# A nanobody against a Parcubacteria polymerase beta domain

The target was a polymerase beta domain protein, possibly just one domain of it, from the unclassified Parcubacteria group.

Target sequence: MEGNMTIAQQLSLDRKMHEAIVIFKRLLRGALHGNLVEIKLFGSRAKGAARADSDFDFLILVKRVTPAVKDQVIDISTRILLDYSLDFTTIIHSEKEYREARKLPTVFSQLVERHSIII

Starting nanobody sequence: QVQLVESGGGLVQAGGSLRLSCAASGFTSGYVAMAWYRQAPGKEREWVAAIWTKGGSTRYADSVKGRFTISRDNAKNTVYLQMNSLKPEDTAVYYCNVVIRPSPSRLGRYWGQGTQVTVSA

Structure prediction before any mutation:
Amino acid sequence: MEGNMTIAQQLSLDRKMHEAIVIFKRLLRGALHGNLVEIKLFGSRAKGAARADSDFDFLILVKRVTPAVKDQVIDISTRILLDYSLDFTTIIHSEKEYREARKLPTVFSQLVERHSIII
Amino acid sequence: QVQLVESGGGLVQAGGSLRLSCAASGFTSGYVAMAWYRQAPGKEREWVAAIWTKGGSTRYADSVKGRFTISRDNAKNTVYLQMNSLKPEDTAVYYCNVVIRPSPSRLGRYWGQGTQVTVSA
Repeated sequence: MEGNMTIAQQLSLDRKMHEAIVIFKRLLRGALHGNLVEIKLFGSRAKGAARADSDFDFLILVKRVTPAVKDQVIDISTRILLDYSLDFTTIIHSEKEYREARKLPTVFSQLVERHSIII
Repeated sequence: QVQLVESGGGLVQAGGSLRLSCAASGFTSGYVAMAWYRQAPGKEREWVAAIWTKGGSTRYADSVKGRFTISRDNAKNTVYLQMNSLKPEDTAVYYCNVVIRPSPSRLGRYWGQGTQVTVSA
């Protein structure tokens, strides 16, 4: 057994929160298919500074941002809220937009790069 | 300020039907979904059914599929739960819930006061 912590241990997640993230990822992969590039958790949860009632902040990277993608992400976040009572806050960027933003050291790009976790 | 008022609860024999209504008052824009929850004595509140505002898709808990139907009347800002083939285990207080999107990245919700449904053997 390697000594690495699980995602649940790394993020101090209870079983409900971990299950919700697993379902969220699966639903996004199913809805977005090949358009989905990556999902990153950032913010207080990723930094280990979260309170029990803290939101989960997700950056969702896609190849193309469309109104349909935005609607699908909202619908999935709503399903998580209904099923788990967890507030999954989402930000959607294209992969291209994200790479361009990283070339300038903004507060957002530094926060995500230093304190995000790929899920 | 949004207020949700449930009605239509009552006492019914097993096998019977009830139709619950949830009327929204106070003006709210940006509804994402409307849902029903229920809470039986000594149990945690559980999700029952939901209808998404955009597209009108619906979703049901496994325990009620085929028996319950959620629907919405946009003109009256009202959601309904038609409950057929009721069983004693459906006995609970039923709560209406509205999911809103107050900003591009956040969801929020409002709850009603609940309406009692009692199904006798």

The site centred on a target helix running through Asp71 to Asp83, with nonpolar Ile74, Leu81 and Leu82 among its polar residues and aspartate-rich loops and strands nearby. Residues are numbered sequentially along each chain, not by an antibody scheme.

Every structure and binding outcome here came from computational prediction, and none was tested in the laboratory. Each candidate was built on, and compared with, the best design so far, called the incumbent.

## The face of the helix

The first candidate put threonine in place of the nanobody's Trp52, in CDR2, and was predicted to weaken binding severely. The tryptophan had lain across the target's Asp75, Thr78, Arg79 and Leu82, whereas the variant could not be placed reliably. Threonine was probably too small to cover what the broad indole ring had covered.

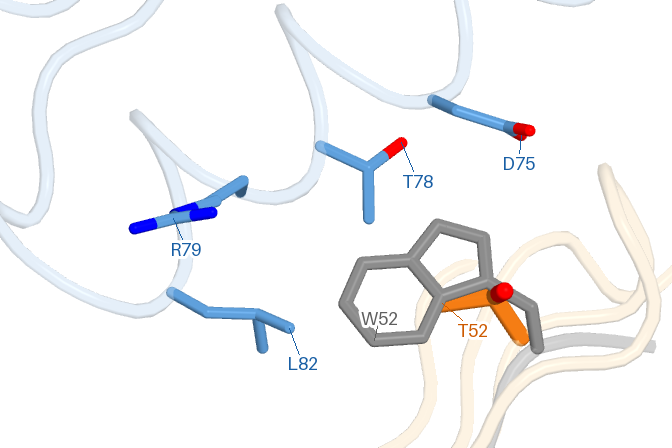
Threonine in place of Trp52, overlaid on the earlier pose near Asp75, Thr78, Arg79 and Leu82, with the old side chain gray, the new one orange and target residues blue. Each close-up shows one of several predicted models, with close polar atoms joined by dashes; only those that persist from model to model count as bonds in the text.

Arginine in place of Leu107, in CDR3, was predicted to weaken binding. The leucine had nestled against the target's Ser77, Thr78 and Leu81. Arginine instead formed hydrogen bonds to Ser77 and the Phe88 backbone, and a salt bridge to Asp87. Meanwhile the nanobody's Trp52 lost touch with Thr78, and its Arg106 with Asp55. The new polar bonds apparently did not repay these losses and the missing hydrophobic fit.

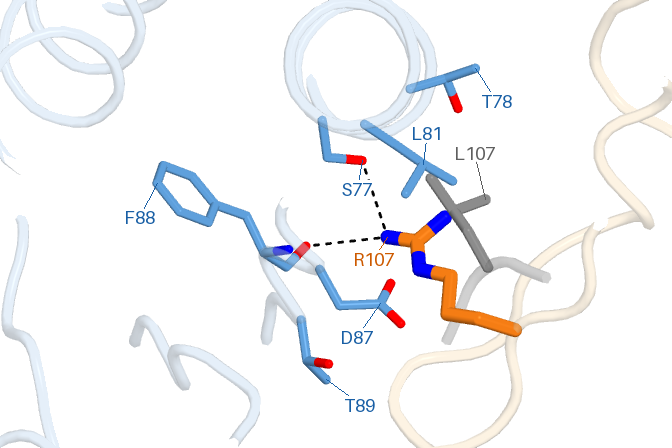
Arginine in place of Leu107, with target residues including Ser77, Leu81 and Asp87.

Next came lysine in place of Arg59, in CDR2, with asparagine in place of Arg109, in CDR3. Predicted binding weakened sharply. Arg59 had paired with the target's Asp83, while Arg109 had rested on Leu81 and hydrogen-bonded to Ser85. Both replacements shortened the side chain, but with no dependable model of the complex, neither could be singled out.

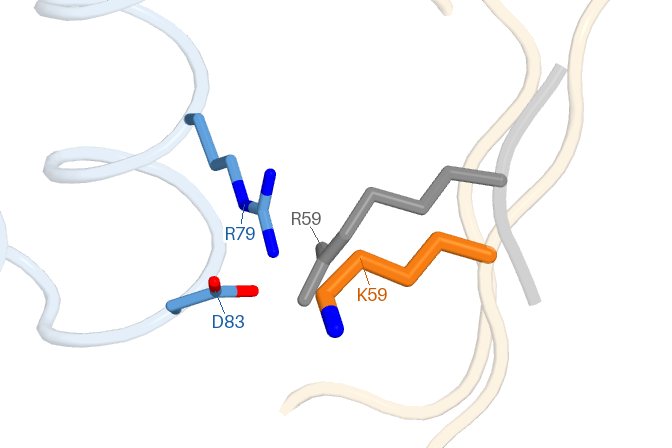
Lysine in place of Arg59, beside target Arg79 and Asp83.

Glutamate in place of Val99, combined with tyrosine in place of Arg109, was predicted to weaken binding greatly. No trustworthy arrangement emerged. Val99, in CDR3, had sat against the target's Thr78, Leu81 and Leu82, where a carboxylate would probably be stripped of water without finding a partner. The loss of Arg109 may also have contributed.

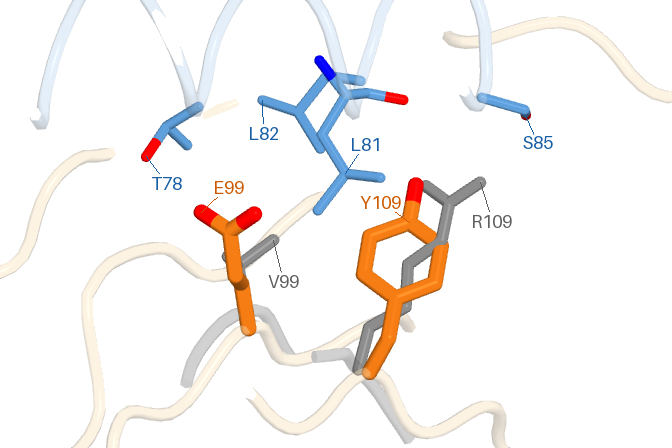
Glutamate at 99 and tyrosine at 109, overlaid on the earlier pose near target Thr78, Leu81, Leu82 and Ser85.

## The ends of the helix and the surrounding loops

A candidate with arginine in place of Lys54, in CDR2, and valine in place of Ile100, in CDR3, was predicted to strengthen binding and became the incumbent. The lysine had formed a salt bridge with the target's Asp71. Arginine kept it and also reached Asp75, one helical turn along, as its broad guanidinium group allows. Neither residue at position 100 made lasting contact. The added bridge was a plausible cause, though the replacements were never separated.

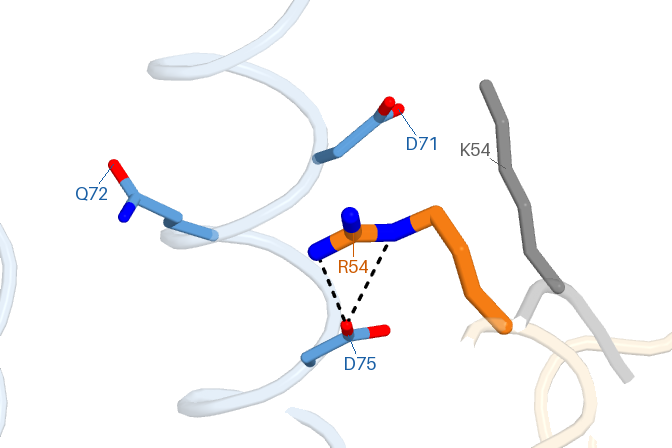
Arginine in place of Lys54, beside target Asp71, Gln72 and Asp75.

Isoleucine in place of Tyr31, in CDR1, was predicted to strengthen binding, and was carried forward. Neither side chain touched the target consistently, so the contacts did not explain the gain. An effect on loop shape was one possibility.

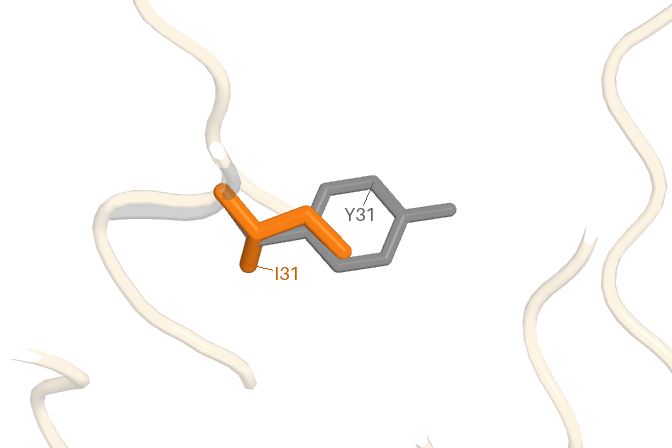
Isoleucine in place of Tyr31, with no target residue close enough to be drawn.

Leucine in place of Asn97, at the base of CDR3, left predicted binding about the same and was not kept. Asparagine had grazed the target's Leu82, and leucine only brushed Leu81 and Leu82, perhaps too lightly for its hydrophobicity to matter. The nanobody's Arg109 traded its Ser85 hydrogen bond for a salt bridge with Asp87.

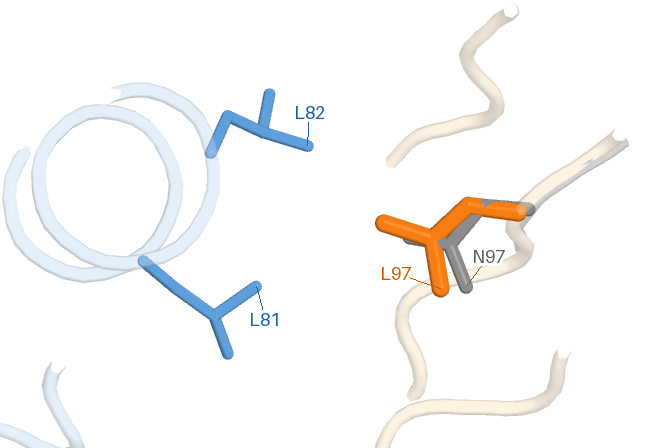
Leucine in place of Asn97, near target Leu81 and Leu82.

Aspartate in place of Ala33, in CDR1, together with serine in place of Arg106, in CDR3, was predicted to weaken binding drastically. Ala33 had lain just within reach of the target's Thr78, and Arg106 had bridged to Asp55. The variant had no reliable placement. Either a charge beside the helix's nonpolar face or the lost bridge could have been responsible.

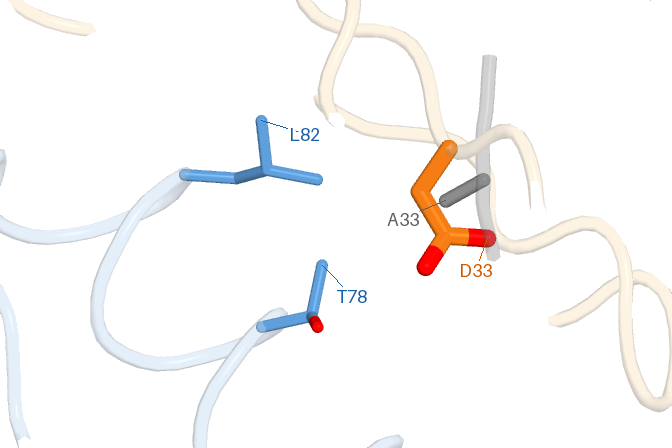
Aspartate in place of Ala33, near target Thr78 and Leu82.

With lysine in place of Arg101, in CDR3, predicted binding was essentially unchanged, and the incumbent stayed. Both side chains leaned on the target's Ile74, although the nanobody's Leu107 lost its own contact there. Either long, positive residue seemed to serve.

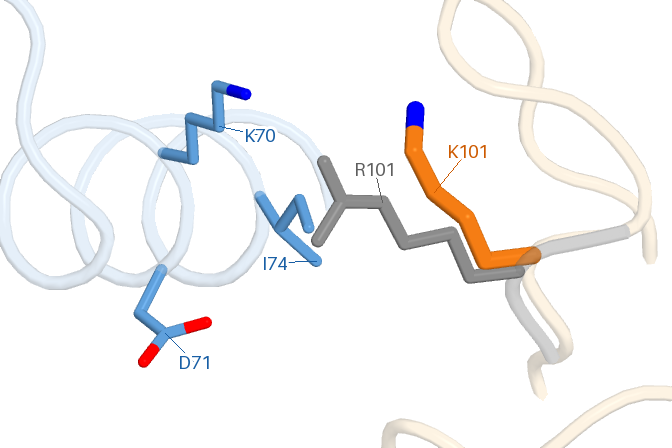
Lysine in place of Arg101, near target Lys70, Asp71 and Ile74.

Phenylalanine in place of Arg109 was predicted to weaken binding. The ring still met the target's Leu81 but could not hydrogen-bond to Ser85. The nanobody's Trp47 and Arg54 gained contacts with Leu82 and Asp71 respectively, while its Ser105, Arg106 and Leu107 lost theirs with Thr90, Asp55 and Ile74. Since the Ser85 bond had been lost harmlessly before, the missing charge or the wider CDR3 disturbance seemed a likelier cause.

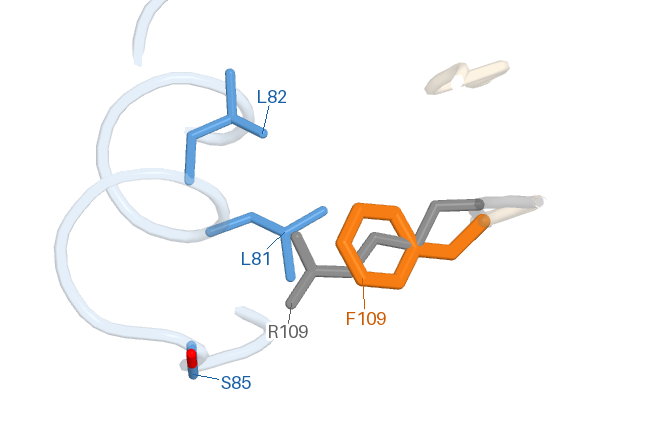
Phenylalanine in place of Arg109, beside target Leu81, Leu82 and Ser85.

When tyrosine in place of Val32, in CDR1, accompanied that same phenylalanine in place of Arg109, the predicted weakening was severe. Val32 had fitted against the target's Ile74 and Thr78, and now no credible complex formed. Phenylalanine alone had cost less, which implicated the tyrosine, probably too bulky for the space.

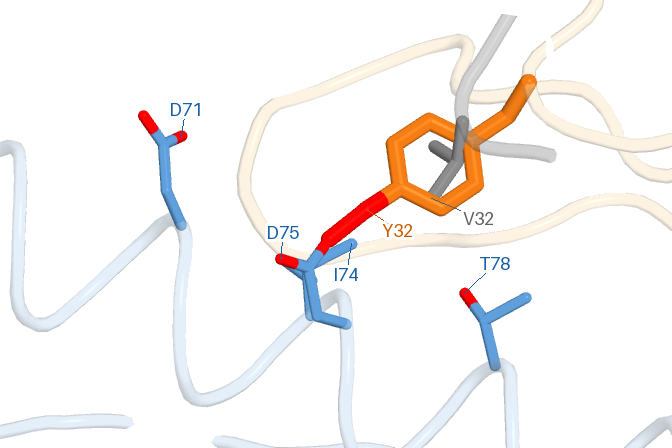
Tyrosine in place of Val32, near target Asp71, Ile74, Asp75 and Thr78.

## The strands and the acidic rim

Proline in place of Ser105, in CDR3, made no appreciable difference to predicted binding and was set aside. A backbone hydrogen bond to the target's Thr90 gave way to contact with Thr89. The nanobody's Pro102 took over from Arg101 and Leu107 against Ile74, and Arg109 released Ser85. These contacts appeared interchangeable.

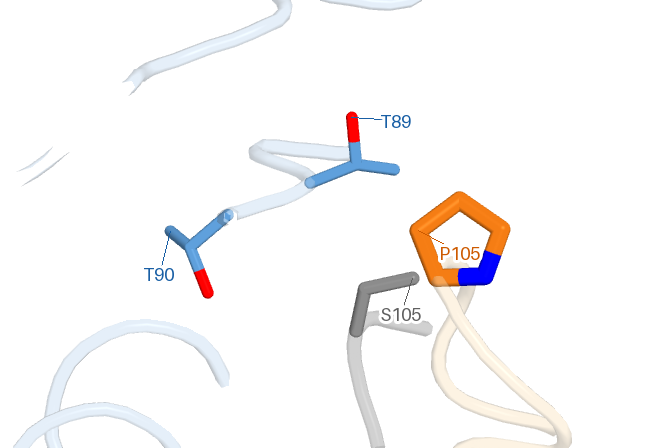
Proline in place of Ser105, beside target Thr89 and Thr90.

Tyrosine in place of Arg59 was predicted to weaken binding. The arginine had sat close to the like-charged target Arg79 while bridging to Asp83. Tyrosine removed that repulsion, hydrogen-bonded to Arg79 and touched both residues, but could not form the salt bridge. That bridge was apparently worth more than the relief.

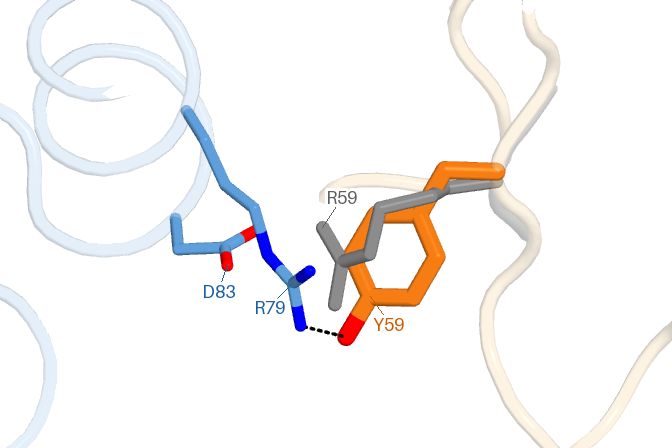
Tyrosine in place of Arg59, beside target Arg79 and Asp83.

Glycine in place of Pro104, with arginine in place of Ser105, was predicted to strengthen binding, giving a new incumbent. Pro104 had only skimmed the target's Ile74, and glycine made no lasting contact. Arg105 gave up the Thr90 backbone bond, lay against Thr89 and bridged to Asp57, while neighbouring Arg106 gained a bridge to Asp87. The nanobody's Arg101 and Leu107 left Ile74, and Arg109 left Ser85. Glycine's flexibility may have helped the arginines reach the aspartates, but neither replacement was tested alone.

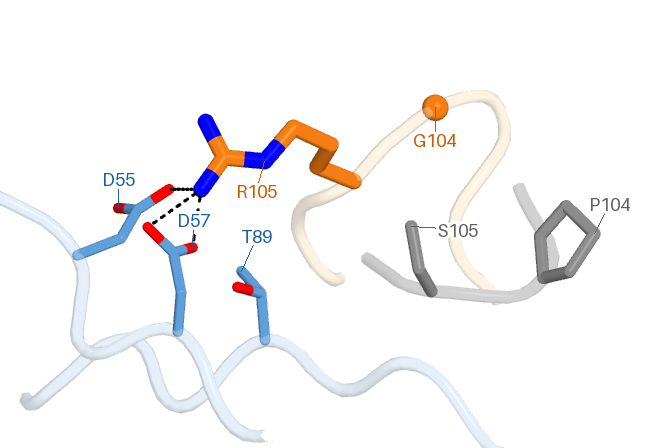
Glycine at 104 and arginine at 105, with the old binder overlaid on the new pose near target Asp55, Asp57 and Thr89.

Asparagine in place of Arg101, plus lysine in place of Arg109, was predicted to weaken binding markedly. In the new incumbent, Arg101 bridged to the target's Asp71, whereas asparagine merely touched Ile74. Lys109 preserved the Leu81 contact. The nanobody's Arg54 shifted from Gln72 toward Asp71, and Arg106 sat less closely against Asp87. Losing the charge at 101 was a reasonable suspect, though lysine could have shared the blame.

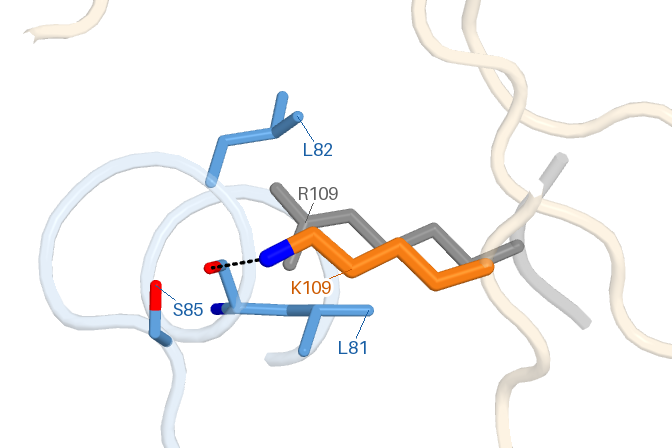
Lysine in place of Arg109, near target Leu81, Leu82 and Ser85.

A large predicted weakening also followed from tyrosine in place of Arg101 with aspartate in place of Arg106. Tyrosine exchanged the bridge to the target's Asp71 for contact with Ile74, and the nanobody's Arg54 again moved toward Asp71. Arg106 had engaged Asp55 and Asp87, but aspartate held neither, presumably being repelled. The cost could not be divided between the replacements.

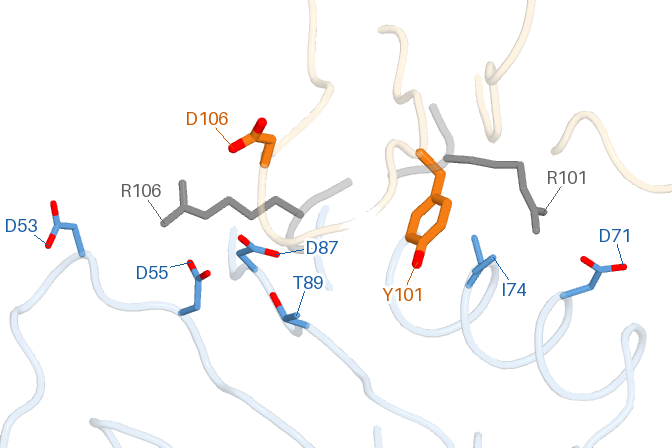
Tyrosine at 101 and aspartate at 106, with target residues including Asp55, Asp71, Ile74 and Asp87.

Lysine in place of Arg106 left predicted binding roughly level and was not adopted. It still touched the target's Asp55 and Asp87, though it bridged only to Asp55. Positive charge seemed to matter more here than the guanidinium group itself.

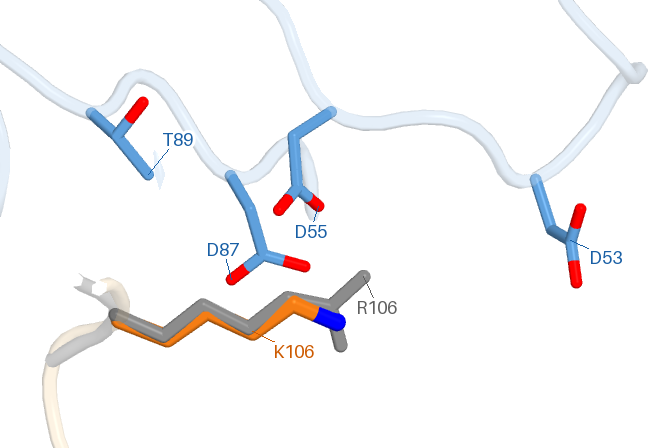
Lysine in place of Arg106, near target Asp53, Asp55, Asp87 and Thr89.

Glutamine in place of Arg54, alongside threonine in place of Arg101, was predicted to weaken binding. The arginines had bridged to the target's Asp75 and Asp71 respectively. Glutamine offered only a hydrogen bond to Asp71, and threonine made no steady contact. Together they probably left this acidic end of the helix without a countercharge.

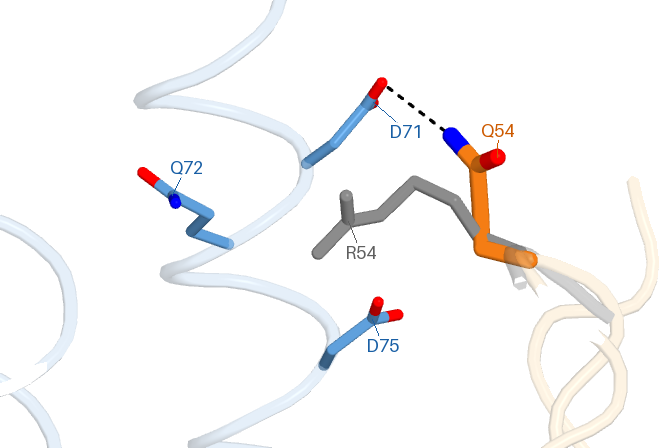
Glutamine in place of Arg54, near target Asp71, Gln72 and Asp75.

## What the target wants from a binder

The best design carried Ile31, Arg54, Val100, Gly104 and Arg105, and was predicted to bind far more strongly than the start, with a confidently modelled interface.

Final nanobody sequence: QVQLVESGGGLVQAGGSLRLSCAASGFTSGIVAMAWYRQAPGKEREWVAAIWTRGGSTRYADSVKGRFTISRDNAKNTVYLQMNSLKPEDTAVYYCNVVVRPSGRRLGRYWGQGTQVTVSA

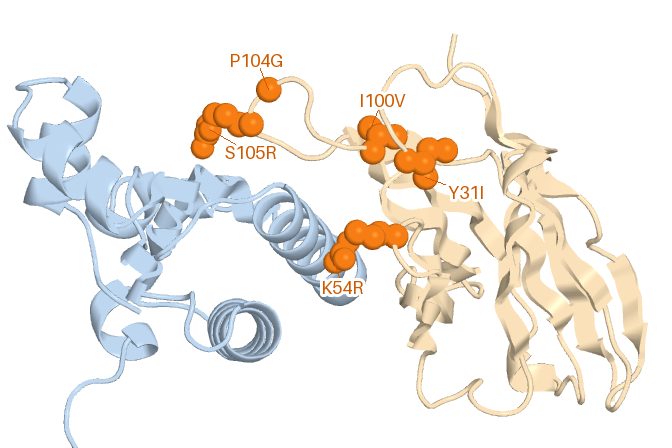
The final complex, with the target pale blue, the nanobody pale orange and side chains that differ from the start as orange spheres.

The predictions favored a hydrophobic centre over the target's Ile74, Thr78, Leu81 and Leu82. On the nanobody, that meant a large aromatic at 52, compact Val32 and Val99, and aliphatic Leu107. Framework Tyr37 also held Leu82 but was never varied.

Around that centre, they favored long, positive nanobody side chains facing target aspartates: 54 toward Asp75, 59 toward Asp83, 101 toward Asp71, 105 toward Asp57, and 106 toward Asp55 and Asp87. Lysine was tolerated at 101 and 106 when tried alone, while no candidate lacking Arg109 matched its incumbent. Isoleucine was preferred to tyrosine at 31, for reasons the contacts left open.

The predictions argued against shrinking Trp52, enlarging Val32, charging Leu107, or trading Arg59 or Arg109 for an aromatic ring. Acidic side chains at 33, 99 and 106 also looked unfavorable, although each was tried only alongside another replacement.